# Side-chain edits in a minibinder directed at the cell wall protein PhiA

Target, PhiA from Hypocreomycetidae: MKFSGLLSLLPLAVAAPAPAATEAPQPDVFSIMSLRSASPIHFGQVSAALGNFFIHLAAPNATCEGDAAGPSAYFQLEDGALVLYSTDGPRQQAYVDRSGMGQGNFGYTTDPTNPPRNGEVTGWAINEAGNLVFDGSEGLLACPNSIDGAWSLWVSAGVTNPGGNEGCLGFSARTIGIDEPASCTYTS

Starting binder, 85 residues: MSKLEKVKEYREIRAEQLGIEDPEDVRVVVVHLDSGSYGVFDITDGNANQVLDGDEVTEEQARELEAAGIELLTDEEAFEILASQ

Modelled complex:
């Protein structure tokens, strides 16, 4: 005789512990698309160049395997650090300087260079919506009128006009998983 | 110059930049944004490139562009196309 009633009263949900993380599975390598509807930065691609990050930078001039240089930068998370993806290049690791001098400066170093004295190198995660967050917040800003008409990226430090930039916009940094990412070294 | 004429001019310039023989193969779309306004983008290369210097169009203008054969997308449809690159 089957005891299906007894077995069904012991729900597998009780025996199967909840996943340790409440977040969606993180992609291994990802690009970042900026989302802010009705703005000049909606559907933007995040680039890395000259030690900083940008939206609408047409030619970042990264050195990539297979001549696969494009506007998008490729990223990985490593224990809360945000790094630019490369298989054989120097380590390029993001930092945020929220000090009074840094005002939320969001850049990257290229090994062996160290981040600024007040540079924070951890605190990055992908939330349940698939958006990149820093210190638990979607505090990314894009500021217009940078190099070649691009928008420079900052992390909010409570400064109205970071780096003296006016017209900055907040956005959601949606991560897009990349199956066959190009290995690149980004400019400094 | 009408919005349609500006889109046609954009396609000519962009086709030359991309080495595309027929400007009609430059994929320009109108997107009905979640905000309720209408944006115009070139998505030929898998990125969302601004058309009209990022200026938006009215609903009437969006319908005129669609009537002329320019694809009209929702915000979600445009996102799904761009994210699938």
């Amino acid at each position: 005789m089957k005891f299906s009633g007894l077995l069904s009263l012991l729900p597998l949900a009780v025996a199967a512990p909840a996943p340790a993380a409440t977040e969606a599975p993180q992609p291994d390598v990802f690009s970042i698309m900026s989302l802010r509807s009705a703005s000049p930065i909606h559907f933007g691609q995040v680039s890395a160049a000259l030690g900083n990050f940008f939206i609408h930078l047409a030619a970042p001039n990264a050195t990539c395997e297979g001549d696969a240089a494009g506007p998008s930068a490729y990223f990985q998370l490593e224990d809360g650090a945000l790094v630019l993806y490369s298989t054989d290049g120097p380590r390029q690791q993001a930092y945020v300087d929220r000090s009074g001098m840094g005002q939320g400066n969001f850049g990257y170093t290229t090994d062996p260079t160290n981040p600024p004295r007040n540079g924070e190198v951890t605190g990055w995660a992908i939330n349940e919506a698939g958006n990149l967050v820093f210190d638990g917040s979607e505090g990314l800003l894009a500021c217009p009128n940078s190099i070649d008409g691009a928008w420079s990226l900052w992390v909010s430090a409570g400064v109205t006009n970071p780096g003296g930039n006016e017209g900055c916009l907040g956005f959601s940094a949606r991560t897009i998983g990349i199956d066959e990412p190009a290995s690149c070294t980004y400019t400094s | 110059m009408s919005k349609l004429e500006k889109v046609k001019e954009y396609r000519e310039i962009r086709a030359e930049q991309l080495g595309i023989e027929d400007p009609e193969d430059v994929r320009v779309v109108v997107v009905h944004l979640d905000s309720g306004s209408y944006g115009v983008f070139d998505i030929t290369d898998g990125n969302a490139n601004q058309v009209l210097d990022g200026d938006e169009v009215t609903e009437e203008q969006a319908r005129e562009l669609e009537a002329a054969g320019i694809e009209l997308l929702t915000d979600e449809e445009a996102f799904e196309i761009l994210a699938s690159q």

The site on PhiA comprised the strand residues Met33, Leu35, Phe43, Gly44, Gln45, Arg174 and Ile176, together with the loop residues Ser37 to Pro40, His42 and His56. In the starting model, the binder's Phe41, Ala48, Ala78 and Leu82 gathered around the target's Phe43, while Phe79 and Ala83, in the binder's third helix, covered the neighboring strands. Binder Asn47 hydrogen-bonded to target Gln45, and binder Asp75 to target Ser37 and His42.

All structures and outcomes here were computed, and none was confirmed by experiment. Each design was made from, and compared with, the best so far, called the incumbent. Edits always refer to binder residues.

## D34E/S37A

D34E/S37A gave a predicted loss. Binder residue 34 only grazed the target's Ser37, before and after, while the binder's own Ser37 gave up a marginal contact with target Ala38 on becoming alanine. These peripheral changes offered little explanation.

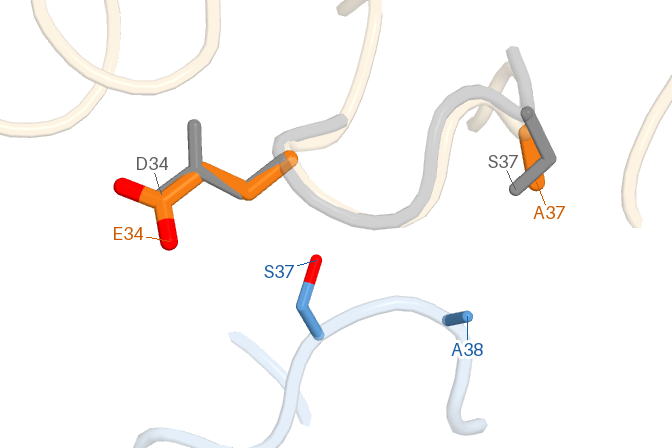
D34E/S37A near target Ser37 and Ala38, with old side chains gray, new ones orange and target residues blue. The close-ups each come from a single predicted structure, whose polar contacts are dashed; the text goes by what most predictions agree on, which may be fewer bonds.

## S37E

S37E was predicted to be neutral, so the incumbent stayed. Glutamate brushed the target's Ala38 as serine had, suggesting room for a longer, charged side chain at this edge.

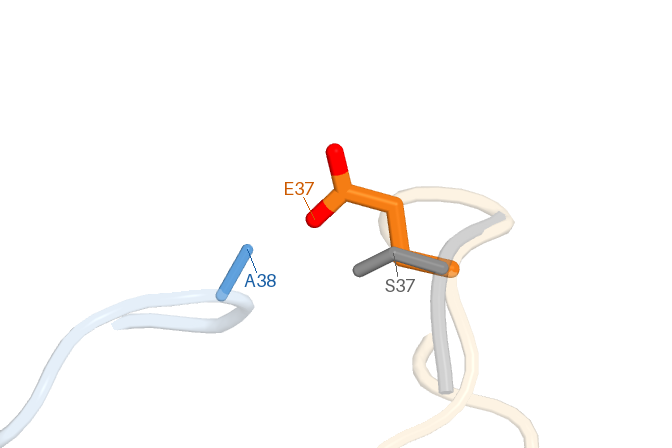
S37E beside target Ala38.

## A48G

A48G was predicted to improve binding and became the incumbent. In place of alanine's packing against target Phe43, glycine formed a backbone-to-backbone hydrogen bond with that residue. Nearby, the backbone of binder Gly46 gained a bond to target Gln45, and binder Asn47 traded its bond to the Gln45 side chain for bonds to that residue's backbone and to target His56. Removing the methyl group probably let the loop settle against the target strand.

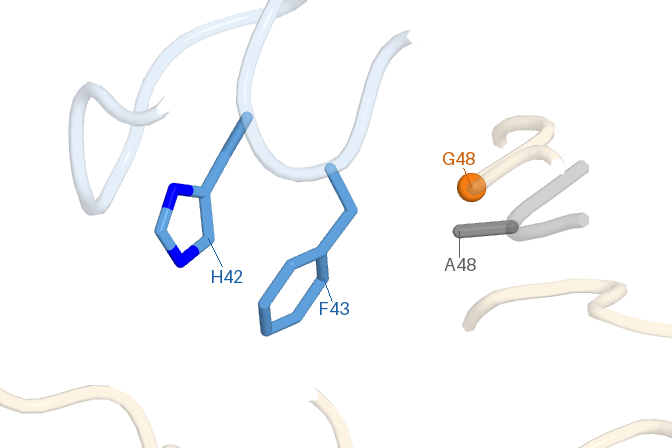
A48G with target His42 and Phe43.

## D75N/F79Y

D75N/F79Y produced a large predicted loss, and the binder could no longer be placed reliably. In the incumbent, Asp75 hydrogen-bonded to target His42, and Phe79 lay against target Met33, Leu35, Arg174 and Ile176. One edit removed a charge and the other added a hydroxyl to a largely nonpolar contact; either could have been responsible.

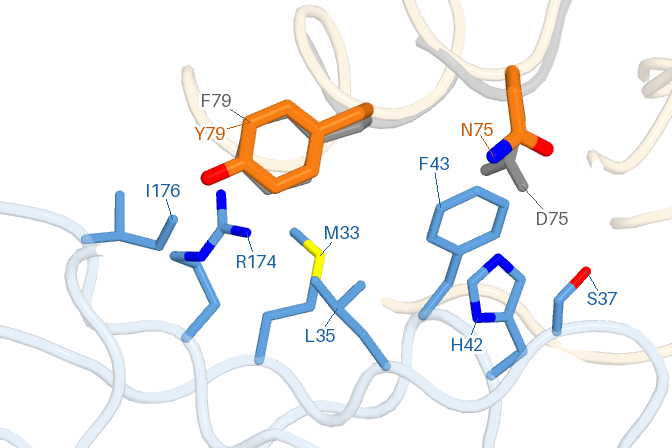
D75N/F79Y laid onto the incumbent's pose, near target Met33, Leu35, His42 and Arg174.

## N47F/D75E

N47F/D75E was computed to be strongly unfavorable, with no dependable binding mode. Phenylalanine could not offer asparagine's side-chain hydrogen bonding near target Gln45 and His56. Glutamate kept the charge of Asp75 but may have overreached target His42.

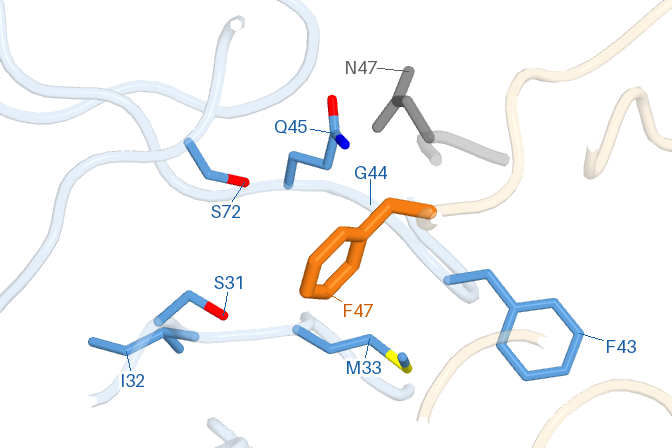
N47F near target Phe43, Gly44 and Gln45.

## D75N/L82M

D75N/L82M was predicted to impair binding severely, although the contacts looked intact. Asn75 still hydrogen-bonded to target His42, and Met82 retained leucine's contact with target Phe43 while reaching Met33. The aspartate's charge or leucine's branched shape may have mattered, but the contacts did not account for the loss.

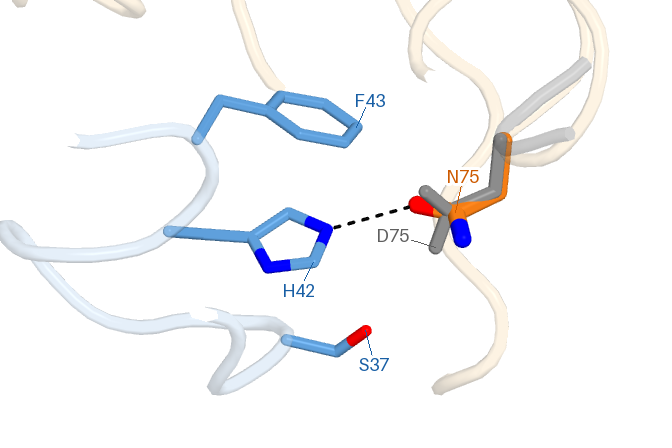
D75N with target Ser37, His42 and Phe43.

## D45L/A83Q

D45L/A83Q led to a large predicted loss and an uncertain placement. Binder Asp45 had only skimmed target Gln45, whereas Ala83 had rested on target Ile176. A long, polar glutamine may have suited that nonpolar contact poorly, though its effect was not isolated.

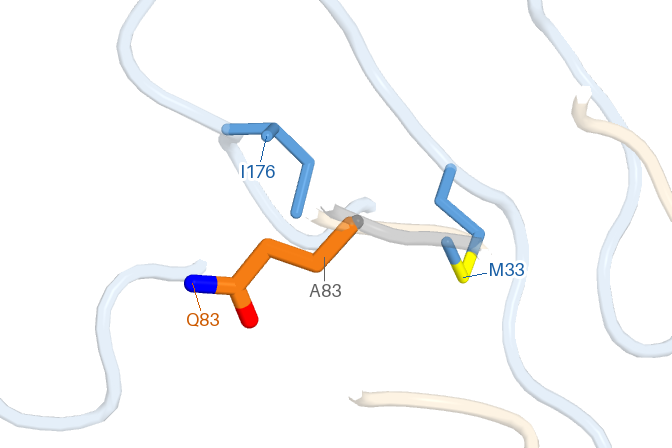
A83Q laid onto the incumbent's pose, beside target Met33 and Ile176.

## N47Q/D75Y

N47Q/D75Y was predicted to be highly deleterious, leaving no credible model of the complex. Glutamine extended the amide that had engaged target Gln45 and His56, and tyrosine put a bulky, neutral ring where aspartate had met target His42. Both hydrogen-bonding positions may depend on a short reach.

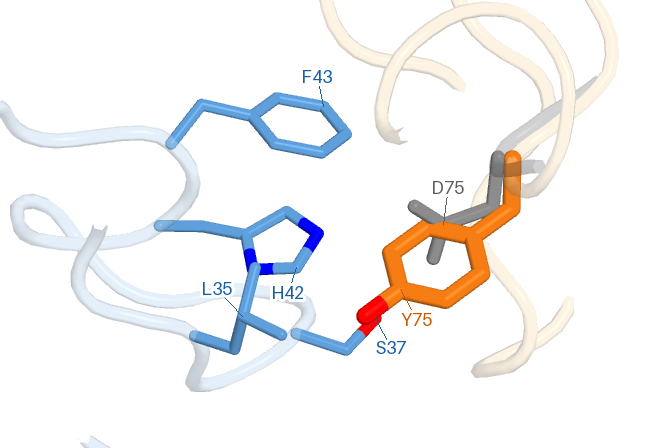
D75Y laid onto the incumbent's pose, among target Leu35, Ser37, His42 and Phe43.

## K3N/G39S

K3N/G39S gave a predicted gain and was carried forward. Neither position, in the binder's first helix and second strand respectively, touched the target consistently before or after. The contacts left the gain unexplained, and any effect was presumably indirect.

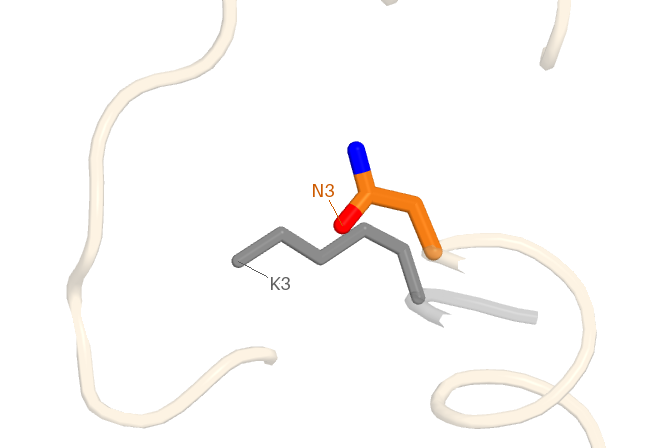
K3N, with no target residue close enough to be drawn.

## Q50I/A78W

Q50I/A78W was computed to be very unfavorable, and no reliable arrangement emerged. Gln50 had leaned on target Pro40, and Ala78 on target Phe43. Tryptophan may have overfilled the space beside Phe43, although the branched isoleucine could also have contributed.

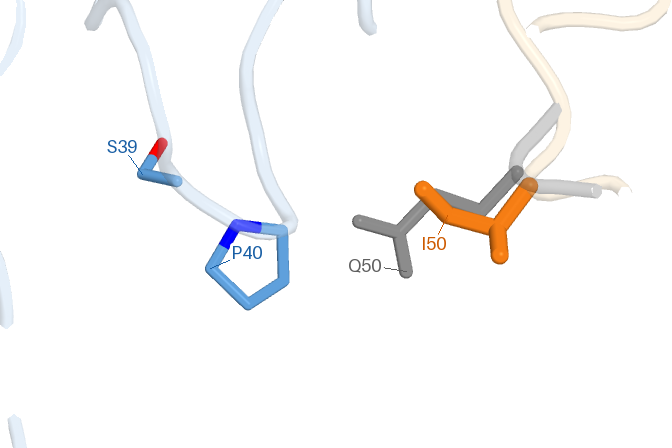
Q50I laid onto the incumbent's pose, near target Ser39 and Pro40.

## F79L/L82V

F79L/L82V incurred a large predicted loss. Both smaller side chains contacted target Met33 and Phe43, but position 79 no longer reached target Leu35 or Arg174. Binder Gly46 also lost its bond to target Gln45, while binder Asn47 gained one. Shrinking both residues probably left the hydrophobic patch less well covered.

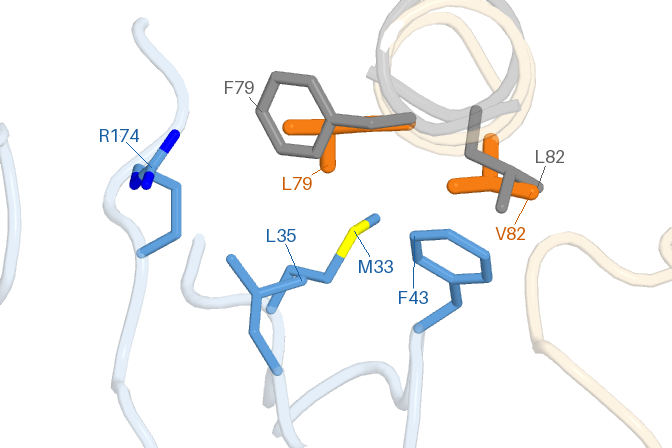
F79L/L82V with target Met33, Leu35, Phe43 and Arg174.

## E56D/A83F

E56D/A83F was predicted to impair binding greatly, and the binder's position became doubtful. Glu56 had been only marginally in contact with target Ala38. As with glutamine earlier, a larger residue at 83 may have crowded target Ile176, but again a second edit was present.

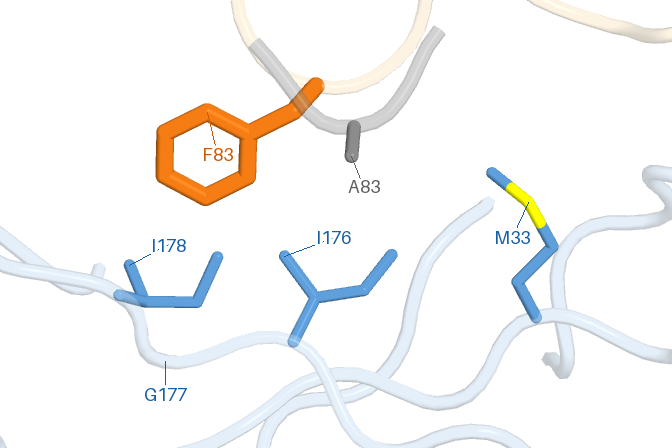
A83F near target Met33, Ile176 and Ile178.

## Q17E/G54P

Q17E/G54P was predicted to be beneficial and became the incumbent. Position 17 made no lasting target contact in either form. Pro54 settled against target Ala38, a contact glycine had lacked, and binder Phe41 gained packing with target His42. Proline plausibly added nonpolar surface and stiffened its loop, although the pairing prevented assigning it the credit.

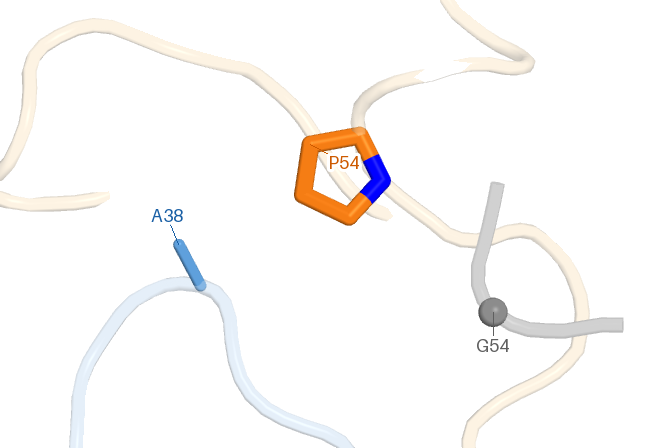
G54P beside target Ala38, with the old binder laid onto the new pose.

## N47L

N47L resulted in a predicted loss. Leucine resembles asparagine in size but lacks its amide, and the position lost its contacts with target Gln45 and His56. The backbone bond between binder Gly48 and target Phe43 also disappeared, suggesting that Asn47 held the surrounding loop in place.

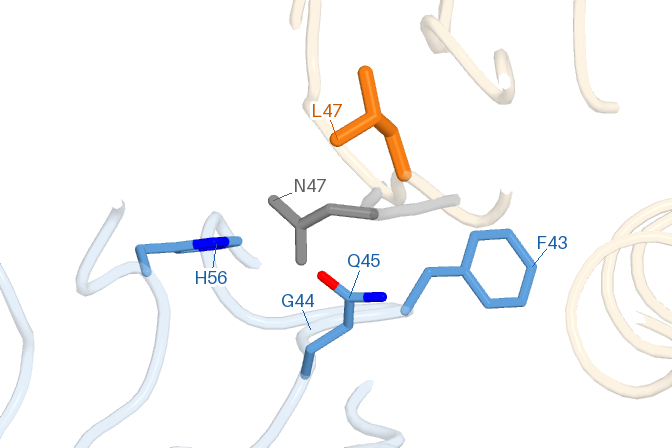
N47L with target Phe43, Gly44, Gln45 and His56.

## D45E/F79Y

D45E/F79Y was computed to be unfavorable. Glu45 stayed at the fringe of target Gln45. Tyr79 preserved the phenylalanine's contacts, added target Ile176 and hydrogen-bonded to target Arg174, but binder Asn47 lost its bonds to the Gln45 backbone and His56. The disruption in the loop may have outweighed the new contacts in the helix.

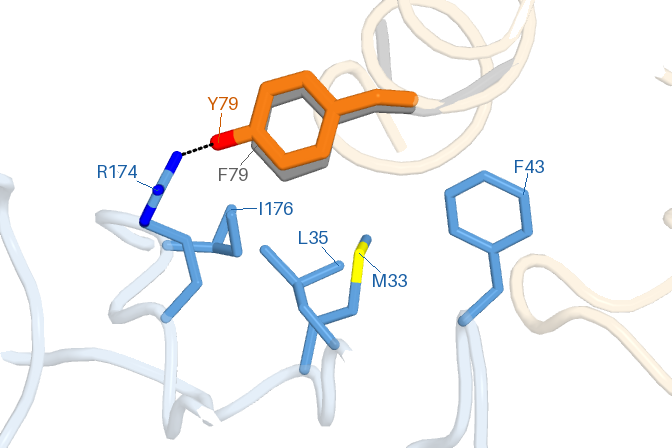
D45E/F79Y, showing Tyr79 with target Met33, Leu35, Arg174 and Ile176.

## L82Q

L82Q was predicted to impair binding. Glutamine kept contact with target Phe43 and added Met33, while binder Gln50 regained target Pro40. A polar amide probably suited these greasy neighbors less well than leucine did. Methionine and valine had also reached Met33 in designs that lost ground, so that contact was no sign of improvement.

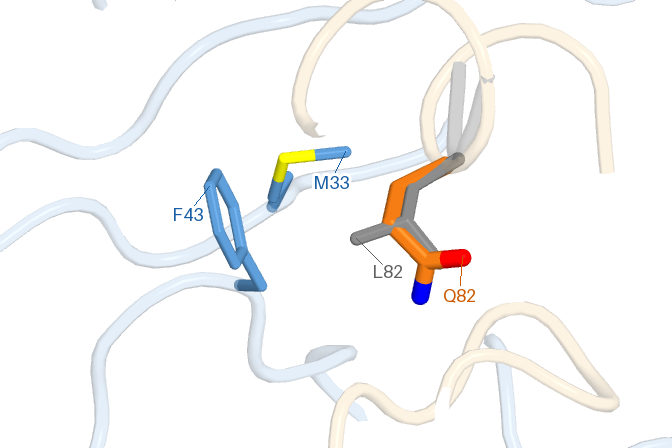
L82Q with target Met33 and Phe43.

## G48R/F79W

G48R/F79W brought a large predicted loss, with no trustworthy placement. Arginine introduced a long side chain where glycine's backbone had bonded to target Phe43, and tryptophan enlarged the ring lying on target Met33, Leu35 and Arg174. Crowding at either position was plausible.

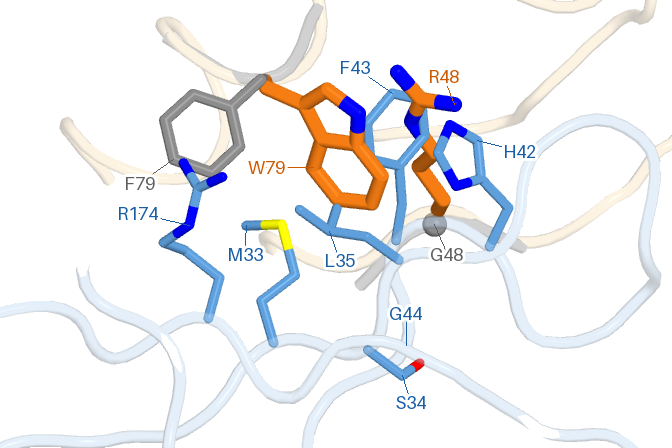
G48R/F79W laid onto the incumbent's pose, near target Met33, Leu35, Phe43 and Arg174.

## D45H/N47I

D45H/N47I was predicted to be deleterious. His45 lost aspartate's faint contact with target Gln45, and Ile47 merely grazed that residue, without asparagine's hydrogen bonds. The bond from binder Gly48 to target Phe43 vanished as it had with N47L, again pointing to a need for the amide.

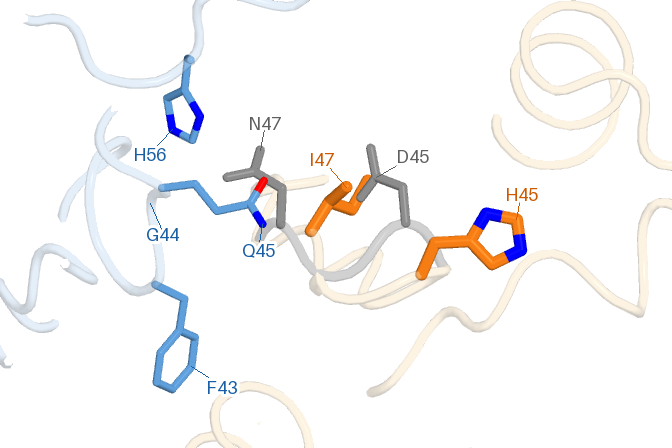
D45H/N47I with target Phe43, Gly44, Gln45 and His56.

## The final design and the preferences of PhiA

The best design carried K3N, Q17E, G39S, A48G and G54P. It showed a large predicted gain over the start, and its interface was modelled with confidence.

Final binder: MSNLEKVKEYREIRAEELGIEDPEDVRVVVVHLDSGSYSVFDITDGNGNQVLDPDEVTEEQARELEAAGIELLTDEEAFEILASQ

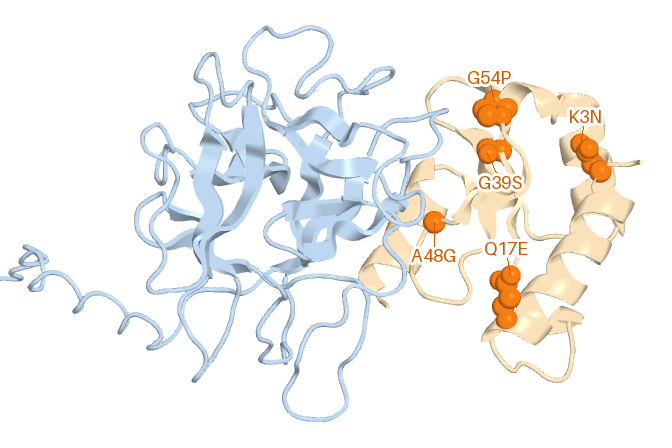
The final complex, with the target pale blue, the binder pale orange and side chains that differ from the start as orange spheres.

The predictions favored a binder loop lying close along target Phe43 to Gln45. Glycine at 48 allowed backbone pairing, and asparagine at 47 linked target Gln45 and His56; single edits supported both choices. Proline at 54, against target Ala38, was part of a favorable pair.

In the binder's third helix, the predictions favored aspartate at 75 facing target His42, phenylalanine at 79 over target Met33, Leu35 and Arg174, and leucine at 82 joining binder Phe41 on target Phe43. Small alanines at 78 and 83 completed the fit against target Phe43 and Ile176. Except for position 82, these preferences rested on paired edits and were less certain.

The models argued against nonpolar residues at 47, a polar amide at 82, replacement of Asp75, resizing of Phe79, and added bulk at 48, 78 or 83, even when a substitution created new contacts.